The starting design is a 74-residue minibinder that rests its second and third helices against a cupin domain-containing protein from the Rhizobium/Agrobacterium group.

Target sequence: MSDLKPFQRRESRESSVYYMGSLLTFLAESKDTGGTFSLFELLMRPGNEPPPHIHHSEDELYYVLEGSASVFIGEEEFLVSPGDCIFLPRAKAHAFIVRTDRFRMLFFCQPGGAEGYFRAMMSSPAVELDMPTGAVNYSMADVQDAIDKGVEFGLEFLTPSQIEELLPGFHHAKRLELPPV

Starting binder: MAEEFSDEELAELRRQLAAIRDNRIEEGASLFEYNALVNLFIGKGRPMPPDIVELLDEIDALIEEFIERIRRRR

Helix 2 lies along target E49, P50 and P51, while helix 3 reaches from target R175 past P160 to D148. Below, residues belong to the binder unless introduced as the target's. All structures and outcomes here are computed predictions, untested by experiment. Each design modifies the best one so far, called the incumbent, and is compared with it.

## Design 1

N39 in helix 2 hydrogen-bonds to target E49, loop residue M48 grazes target K174 and R175, and R69 in helix 3 has no stable partner. Does N39Y+M48W+R69P weaken the interaction?

Result: Yes, the predicted interaction is far weaker. The binder cannot be placed reliably, so its new contacts are unknown. Bulky rings or a helix-breaking proline could be responsible.

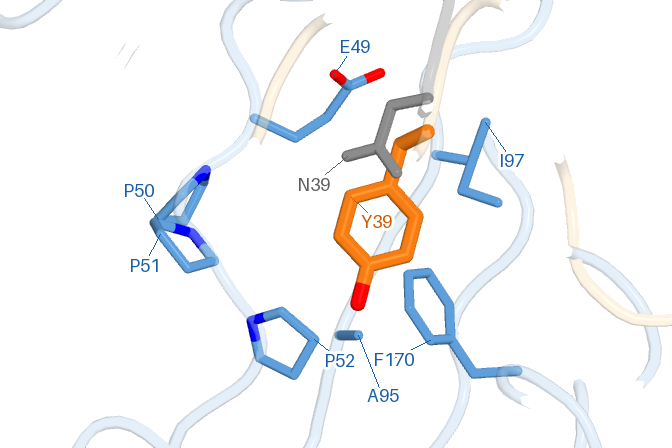
N39Y is overlaid on the earlier pose near target E49 and I97, with the old side chain gray, the new one orange and target residues blue. Throughout, dashed lines are the polar contacts of just the one model drawn; some don't hold up in repeat predictions, and the text doesn't count them.

## Design 2

I42 in helix 2 sits against target I97, A173, K174 and L178, while loop residues R46 and M48 skim the same region. Does I42W+R46K+M48A compromise recognition?

Result: Yes, predicted recognition suffers badly. W42 trades target K174 and L178 for R99, A48 meets target L176, and K46 stays peripheral. Y34 loses its hydrogen bond to target K174. Tryptophan may be too large here, but its effect is not isolated.

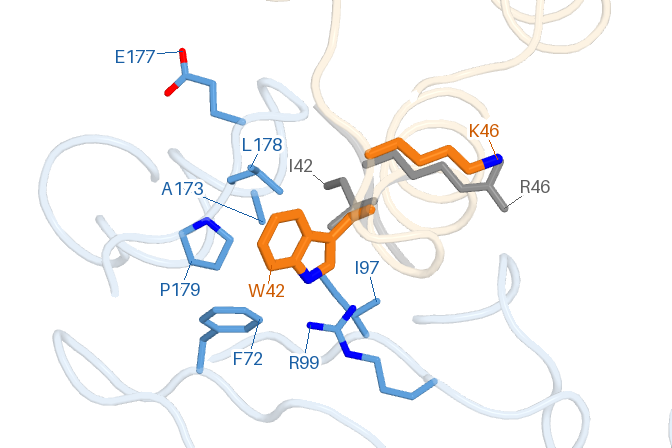
I42W+R46K is shown with target I97, R99, A173 and L178.

## Design 3

Loop residue I25 touches target M140, D57 in helix 3 forms a salt bridge with target R175, and R69 has no steady contact. After I25Y+D57E+R69S, does the binder bind more or less avidly?

Result: Less avidly, the prediction suggests. Y25 and E57 only brush those partners. Glutamate keeps the charge, but its extra length may misalign the salt bridge.

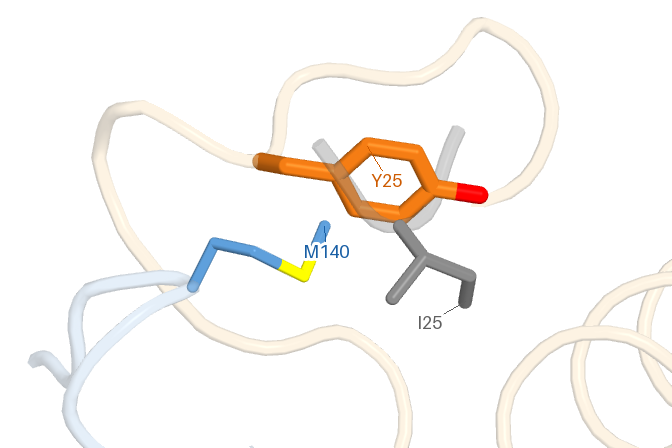
I25Y appears beside target M140, with the old binder overlaid on the new pose.

## Design 4

E33 in helix 2 lightly touches target N137 and Y138. Would E33P hurt how the binder sticks?

Result: Yes, it is predicted to hurt greatly. P33 rests on target Y138 and polar contacts appear elsewhere, but L31 loses target P51, and F32 loses target A146 and F157. Proline lacks a backbone amide hydrogen and probably distorts the turn that positions these neighbours.

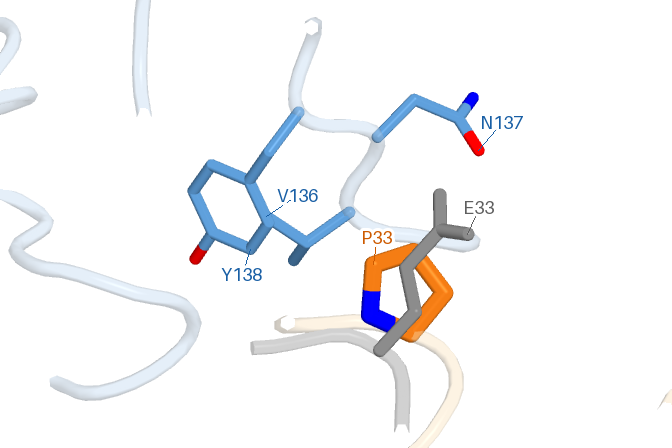
E33P is shown with target V136, N137 and Y138.

## Design 5

The same glutamate, at the fringe of target N137 and Y138, now has its charge reversed. Does E33R weaken or strengthen the grip?

Result: It weakens the modelled grip. R33 just reaches target N137, and so small a contact change does not explain the decline.

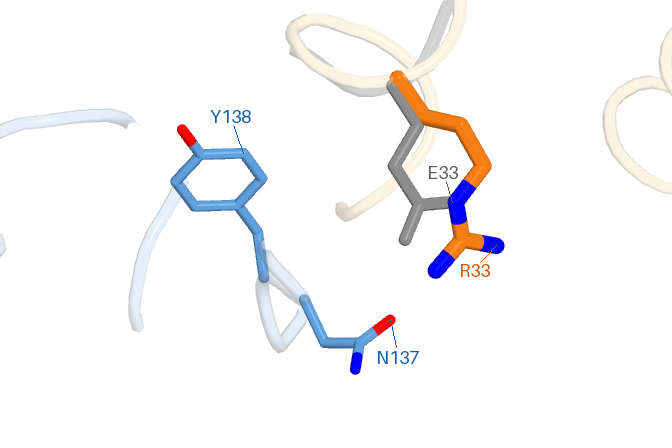
E33R appears beside target N137 and Y138.

## Design 6

S30, in the loop before helix 2, grazes target V143. Does S30N favour or disfavour binding?

Result: It favours predicted binding, and this design becomes the incumbent. N30 hydrogen-bonds to the backbone of target Y138 and lies against target M140. The longer amide side chain apparently spans a gap that serine cannot.

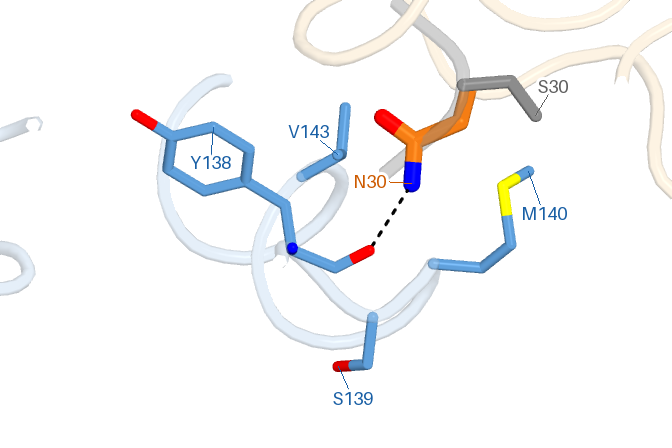
S30N is shown with target Y138, M140 and V143.

## Design 7

N30 holds target Y138 and M140. F32 in helix 2 nestles among target M20, P51, M122, Y138, V143, A146 and F157. R71 in helix 3 pairs with target E156 and hydrogen-bonds to target F157 and Q162. Does N30L+F32Y+R71H weaken the interaction?

Result: Yes, the computed interaction weakens sharply. L30 and H71 disengage, and Y32 loses target M122, A146 and F157. Both the lost polar links and a hydroxyl in a greasy pocket may contribute.

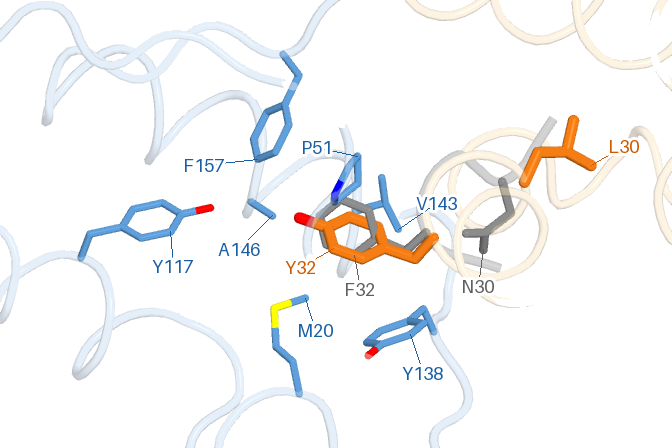
N30L+F32Y appears with target M20, P51, Y138 and F157.

## Design 8

Along helix 2, E33 skims target Y138, L40 rests on target P46 and G47, and G43 scarcely meets target I97 and R99. Does E33A+L40R+G43S compromise recognition?

Result: No, predicted recognition improves, and all three substitutions join S30N in the incumbent. S43 contacts target P46, and its backbone hydrogen-bonds to target R99, while A33 and R40 make only glancing contact. Serine's new links offer one explanation and alanine's preference for helices another, but neither is tested alone.

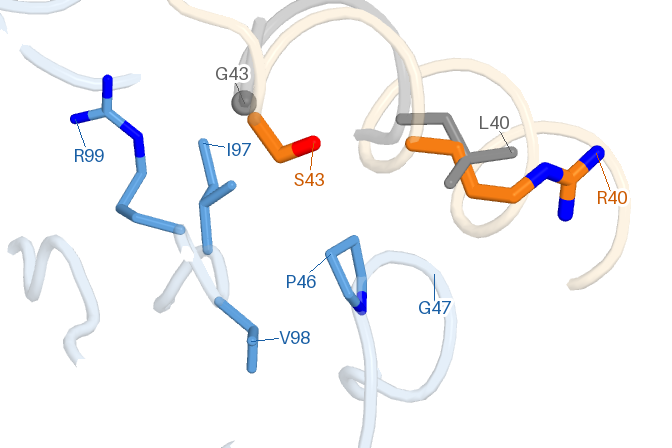
L40R+G43S is shown with target P46, G47 and R99.

## Design 9

N30 bonds to the backbone of target Y138, F32 fills its pocket, and F66 in helix 3 covers target M140, V143 and I147. After N30I+F32G+F66L, does the binder bind more or less avidly?

Result: Far less avidly, as modelled. I30 has no lasting contact, G32 merely grazes target Y138, and L66 keeps only target M140. Removing two rings and a hydrogen bond probably leaves this patch poorly held.

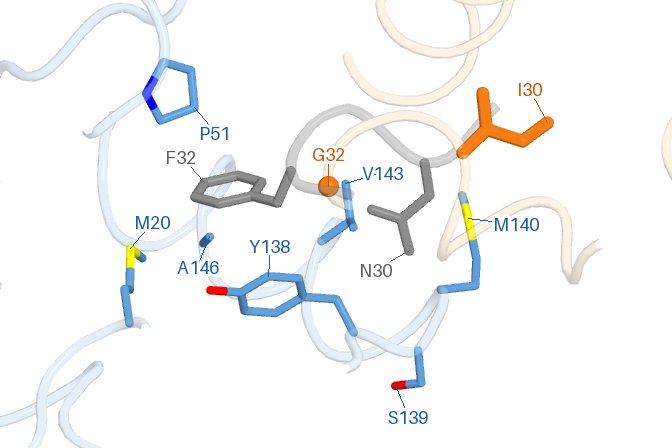
N30I+F32G appears with target M20, P51, Y138 and M140.

## Design 10

V53 in helix 3 leans on target R175. Would V53L hurt how the binder sticks?

Result: No real effect is predicted, so the incumbent keeps valine. L53 retains target R175 and adds target E177, suggesting room for a larger side chain but little reward.

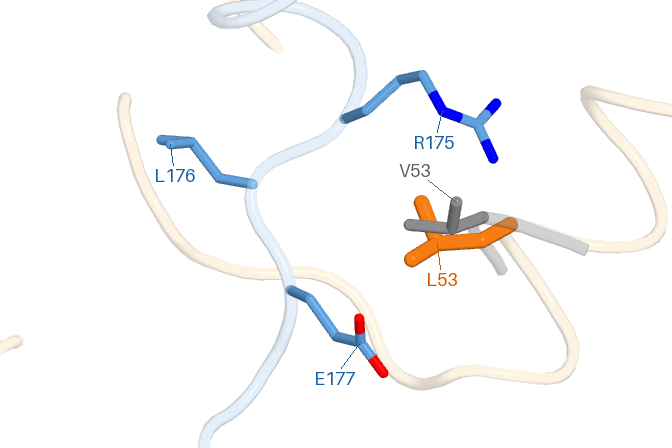
V53L is shown with target R175, L176 and E177.

## Design 11

Loop residue R46 brushes target L176 and E177. Does R46S weaken or strengthen the grip?

Result: It weakens the predicted grip. S46 has no stable partner, and V53 loses target R175. Arginine may supply a loose electrostatic attraction to target E177 that serine cannot.

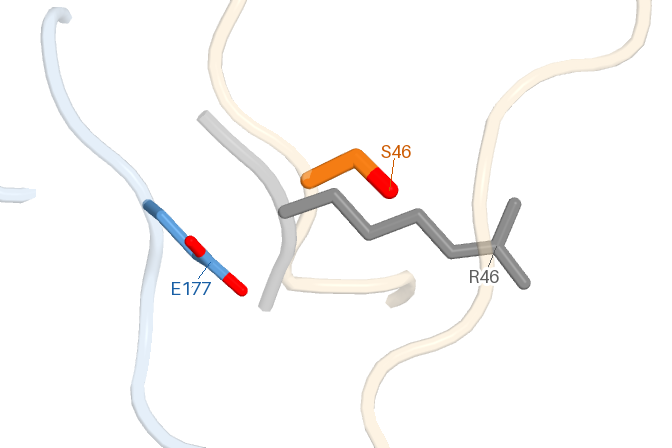
R46S appears near target E177.

## Design 12

I42 lies against target I97, A173, K174 and L178. Does I42A favour or disfavour binding?

Result: It does neither in the prediction, and I42 stays. A42 hardly reaches those four residues, and Y34 and L56 lose contacts with target K174. This packing apparently matters less than its extent suggests.

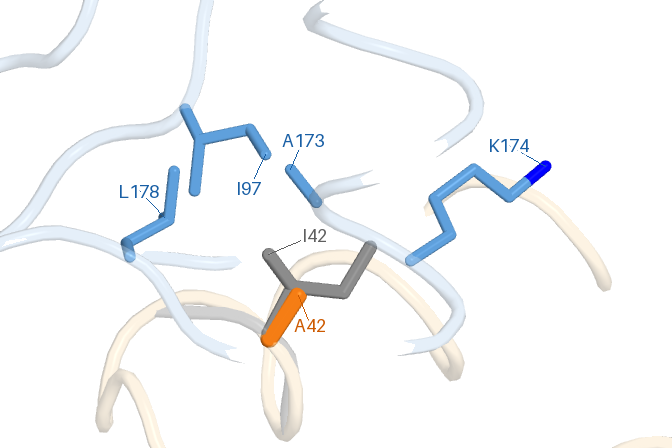
I42A is shown with target I97, A173, K174 and L178.

## Design 13

N35 in helix 2 hydrogen-bonds to the backbone of target E49 and P50 and touches target P51. A33 skims target Y138, and R40 skims target P46 and G47. Does A33G+N35H+R40P weaken the interaction?

Result: Yes, the modelled interaction is much weaker. H35 loses the backbone bonds, while G33 and P40 make no steady contact. Histidine may fit poorly, and glycine and proline may also destabilise the helix.

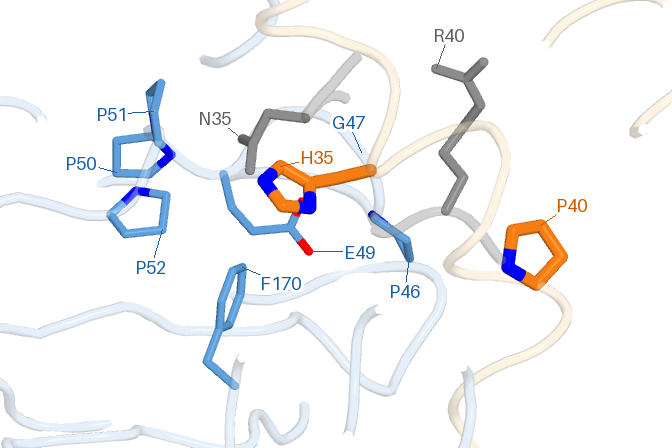
N35H+R40P appears with target P46, E49, P50 and P51.

## Design 14

A33 grazes target Y138, S43 engages target P46 and R99, and V53 touches target R175. Does A33Q+S43G+V53E compromise recognition?

Result: Yes, predicted recognition is compromised. Q33 and G43 lack stable contacts, and E53 forms no salt bridge with target R175 despite the opposite charge. This fits a useful role for S43 without proving it.

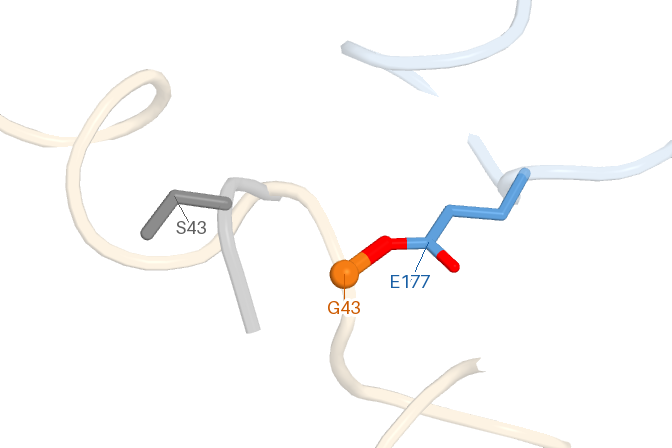
S43G is shown with target E177, the old binder overlaid on the new pose.

## Design 15

I42 contacts target I97, A173, K174 and L178. In helix 3, L56 meets target K174, while D60 touches target P160 and forms salt bridges with target K174 and R175. After I42A+L56M+D60E, does the binder bind more or less avidly?

Result: Apparently neither; predicted binding looks unchanged, and the incumbent stands. A42 again loses packing, but M56 reaches target K174 and R175, and E60 keeps both bridges. The flexible target side chains plausibly accommodate these two conservative substitutions.

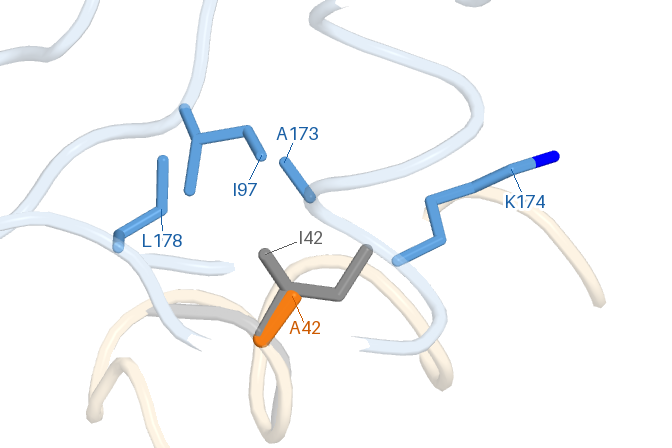
I42A appears among target I97, A173, K174 and L178.

## Design 16

F32 occupies the hydrophobic pocket, R40 brushes target P46 and G47, and L56 rests on target K174. Would F32Q+R40M+L56N hurt how the binder sticks?

Result: Yes, it is predicted to hurt severely. Q32 hydrogen-bonds to target N48 and the backbone of target M20, but packs only against target M20 and Y138. M40 and N56 make little or no contact. New polar bonds seem a poor exchange for a buried ring, though the other substitutions may share the cost.

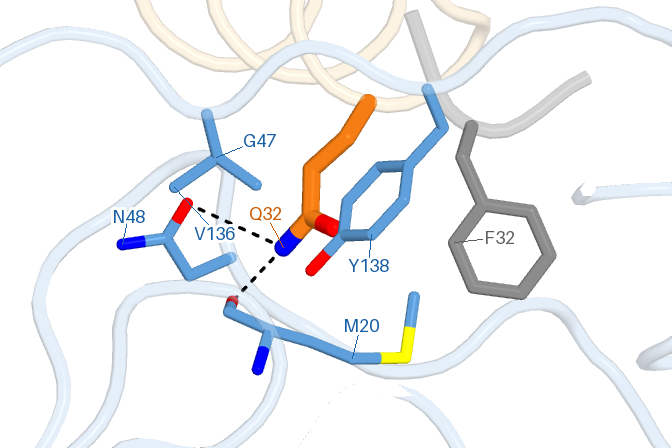
F32Q is shown with target M20, N48 and Y138, the old binder overlaid on the new pose.

## Design 17

V53 sits against target R175, and isoleucine would extend it by one carbon. Does V53I weaken or strengthen the grip?

Result: Neither, the computed grip is essentially unchanged, and valine remains. I53 touches the same arginine, suggesting that valine, leucine and isoleucine do much the same job here.

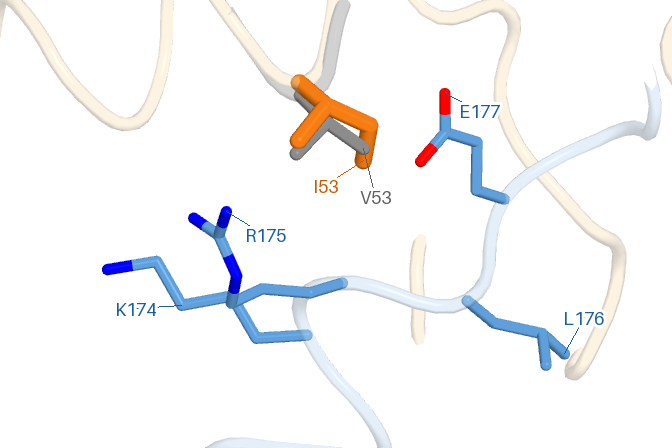
V53I appears beside target K174, R175, L176 and E177.

## Design 18

Loop residue G45 skims target R99, E177 and L178. In helix 3, E64 hydrogen-bonds to target T159 and S161, and I70 lies on target Q144 and I147. Does G45A+E64S+I70V favour or disfavour binding?

Result: It strongly disfavours predicted binding. A45 stays peripheral and V70 keeps both partners, but S64 only grazes target P160. Serine is probably too short to sustain the hydrogen bonds, although losing a flexible loop glycine could also matter.

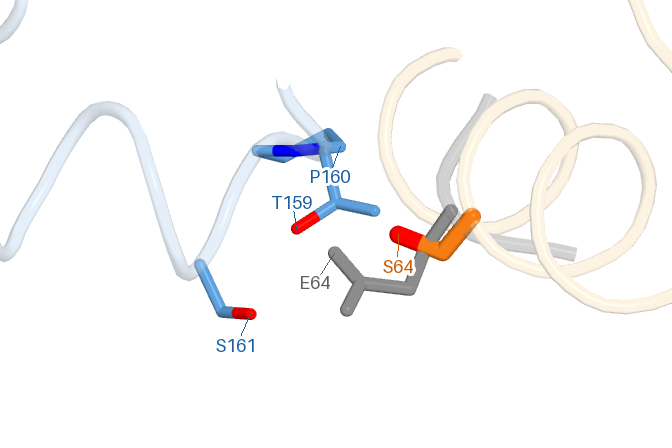
E64S is shown with target T159, P160 and S161.

## What the target wants

The best design overall is design 8, which carries S30N+E33A+L40R+G43S. It is predicted to bind better than the start, with a confidently modelled interface.

Final binder: MAEEFSDEELAELRRQLAAIRDNRIEEGANLFAYNALVNRFISKGRPMPPDIVELLDEIDALIEEFIERIRRRR

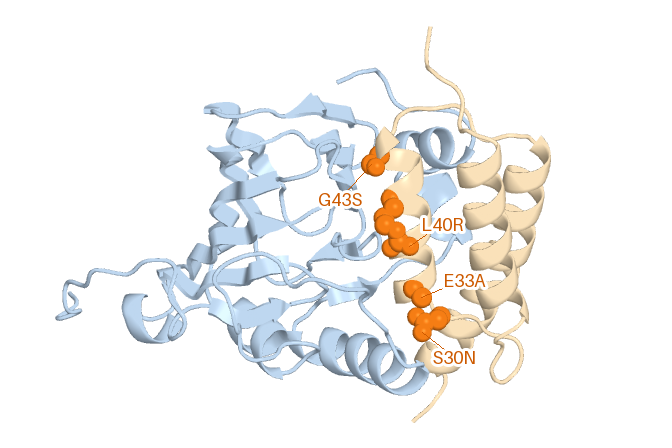
The final complex shows the target in pale blue and the binder in pale orange, with side chains that differ from the start as orange spheres.

The predictions favour a hydrophobic anchor surrounded by polar side chains of suitable reach. F32 fills the pocket around target M20, P51 and F157, with F66 covering target M140, V143 and I147. Asparagines at 30 and 35 bond to exposed target backbone, and S30N is the only gain traced to a single substitution. E64 engages target T159 and S161, R71 pairs with target E156, and acidic residues at 57 and 60 meet the basic patch at target K174 and R175. N39 bonds to target E49, and a small serine at 43 fits beside target P46 and R99. Apart from N30, support for these residues comes from contacts and combined substitutions.

The predictions also favour arginine over serine at 46, while tolerating alanine at 42 and leucine or isoleucine at 53. They disfavour proline or arginine at 33, and designs that put proline in the binding helices, replace F32 or give up the hydrogen bonds at 30, 35 or 64.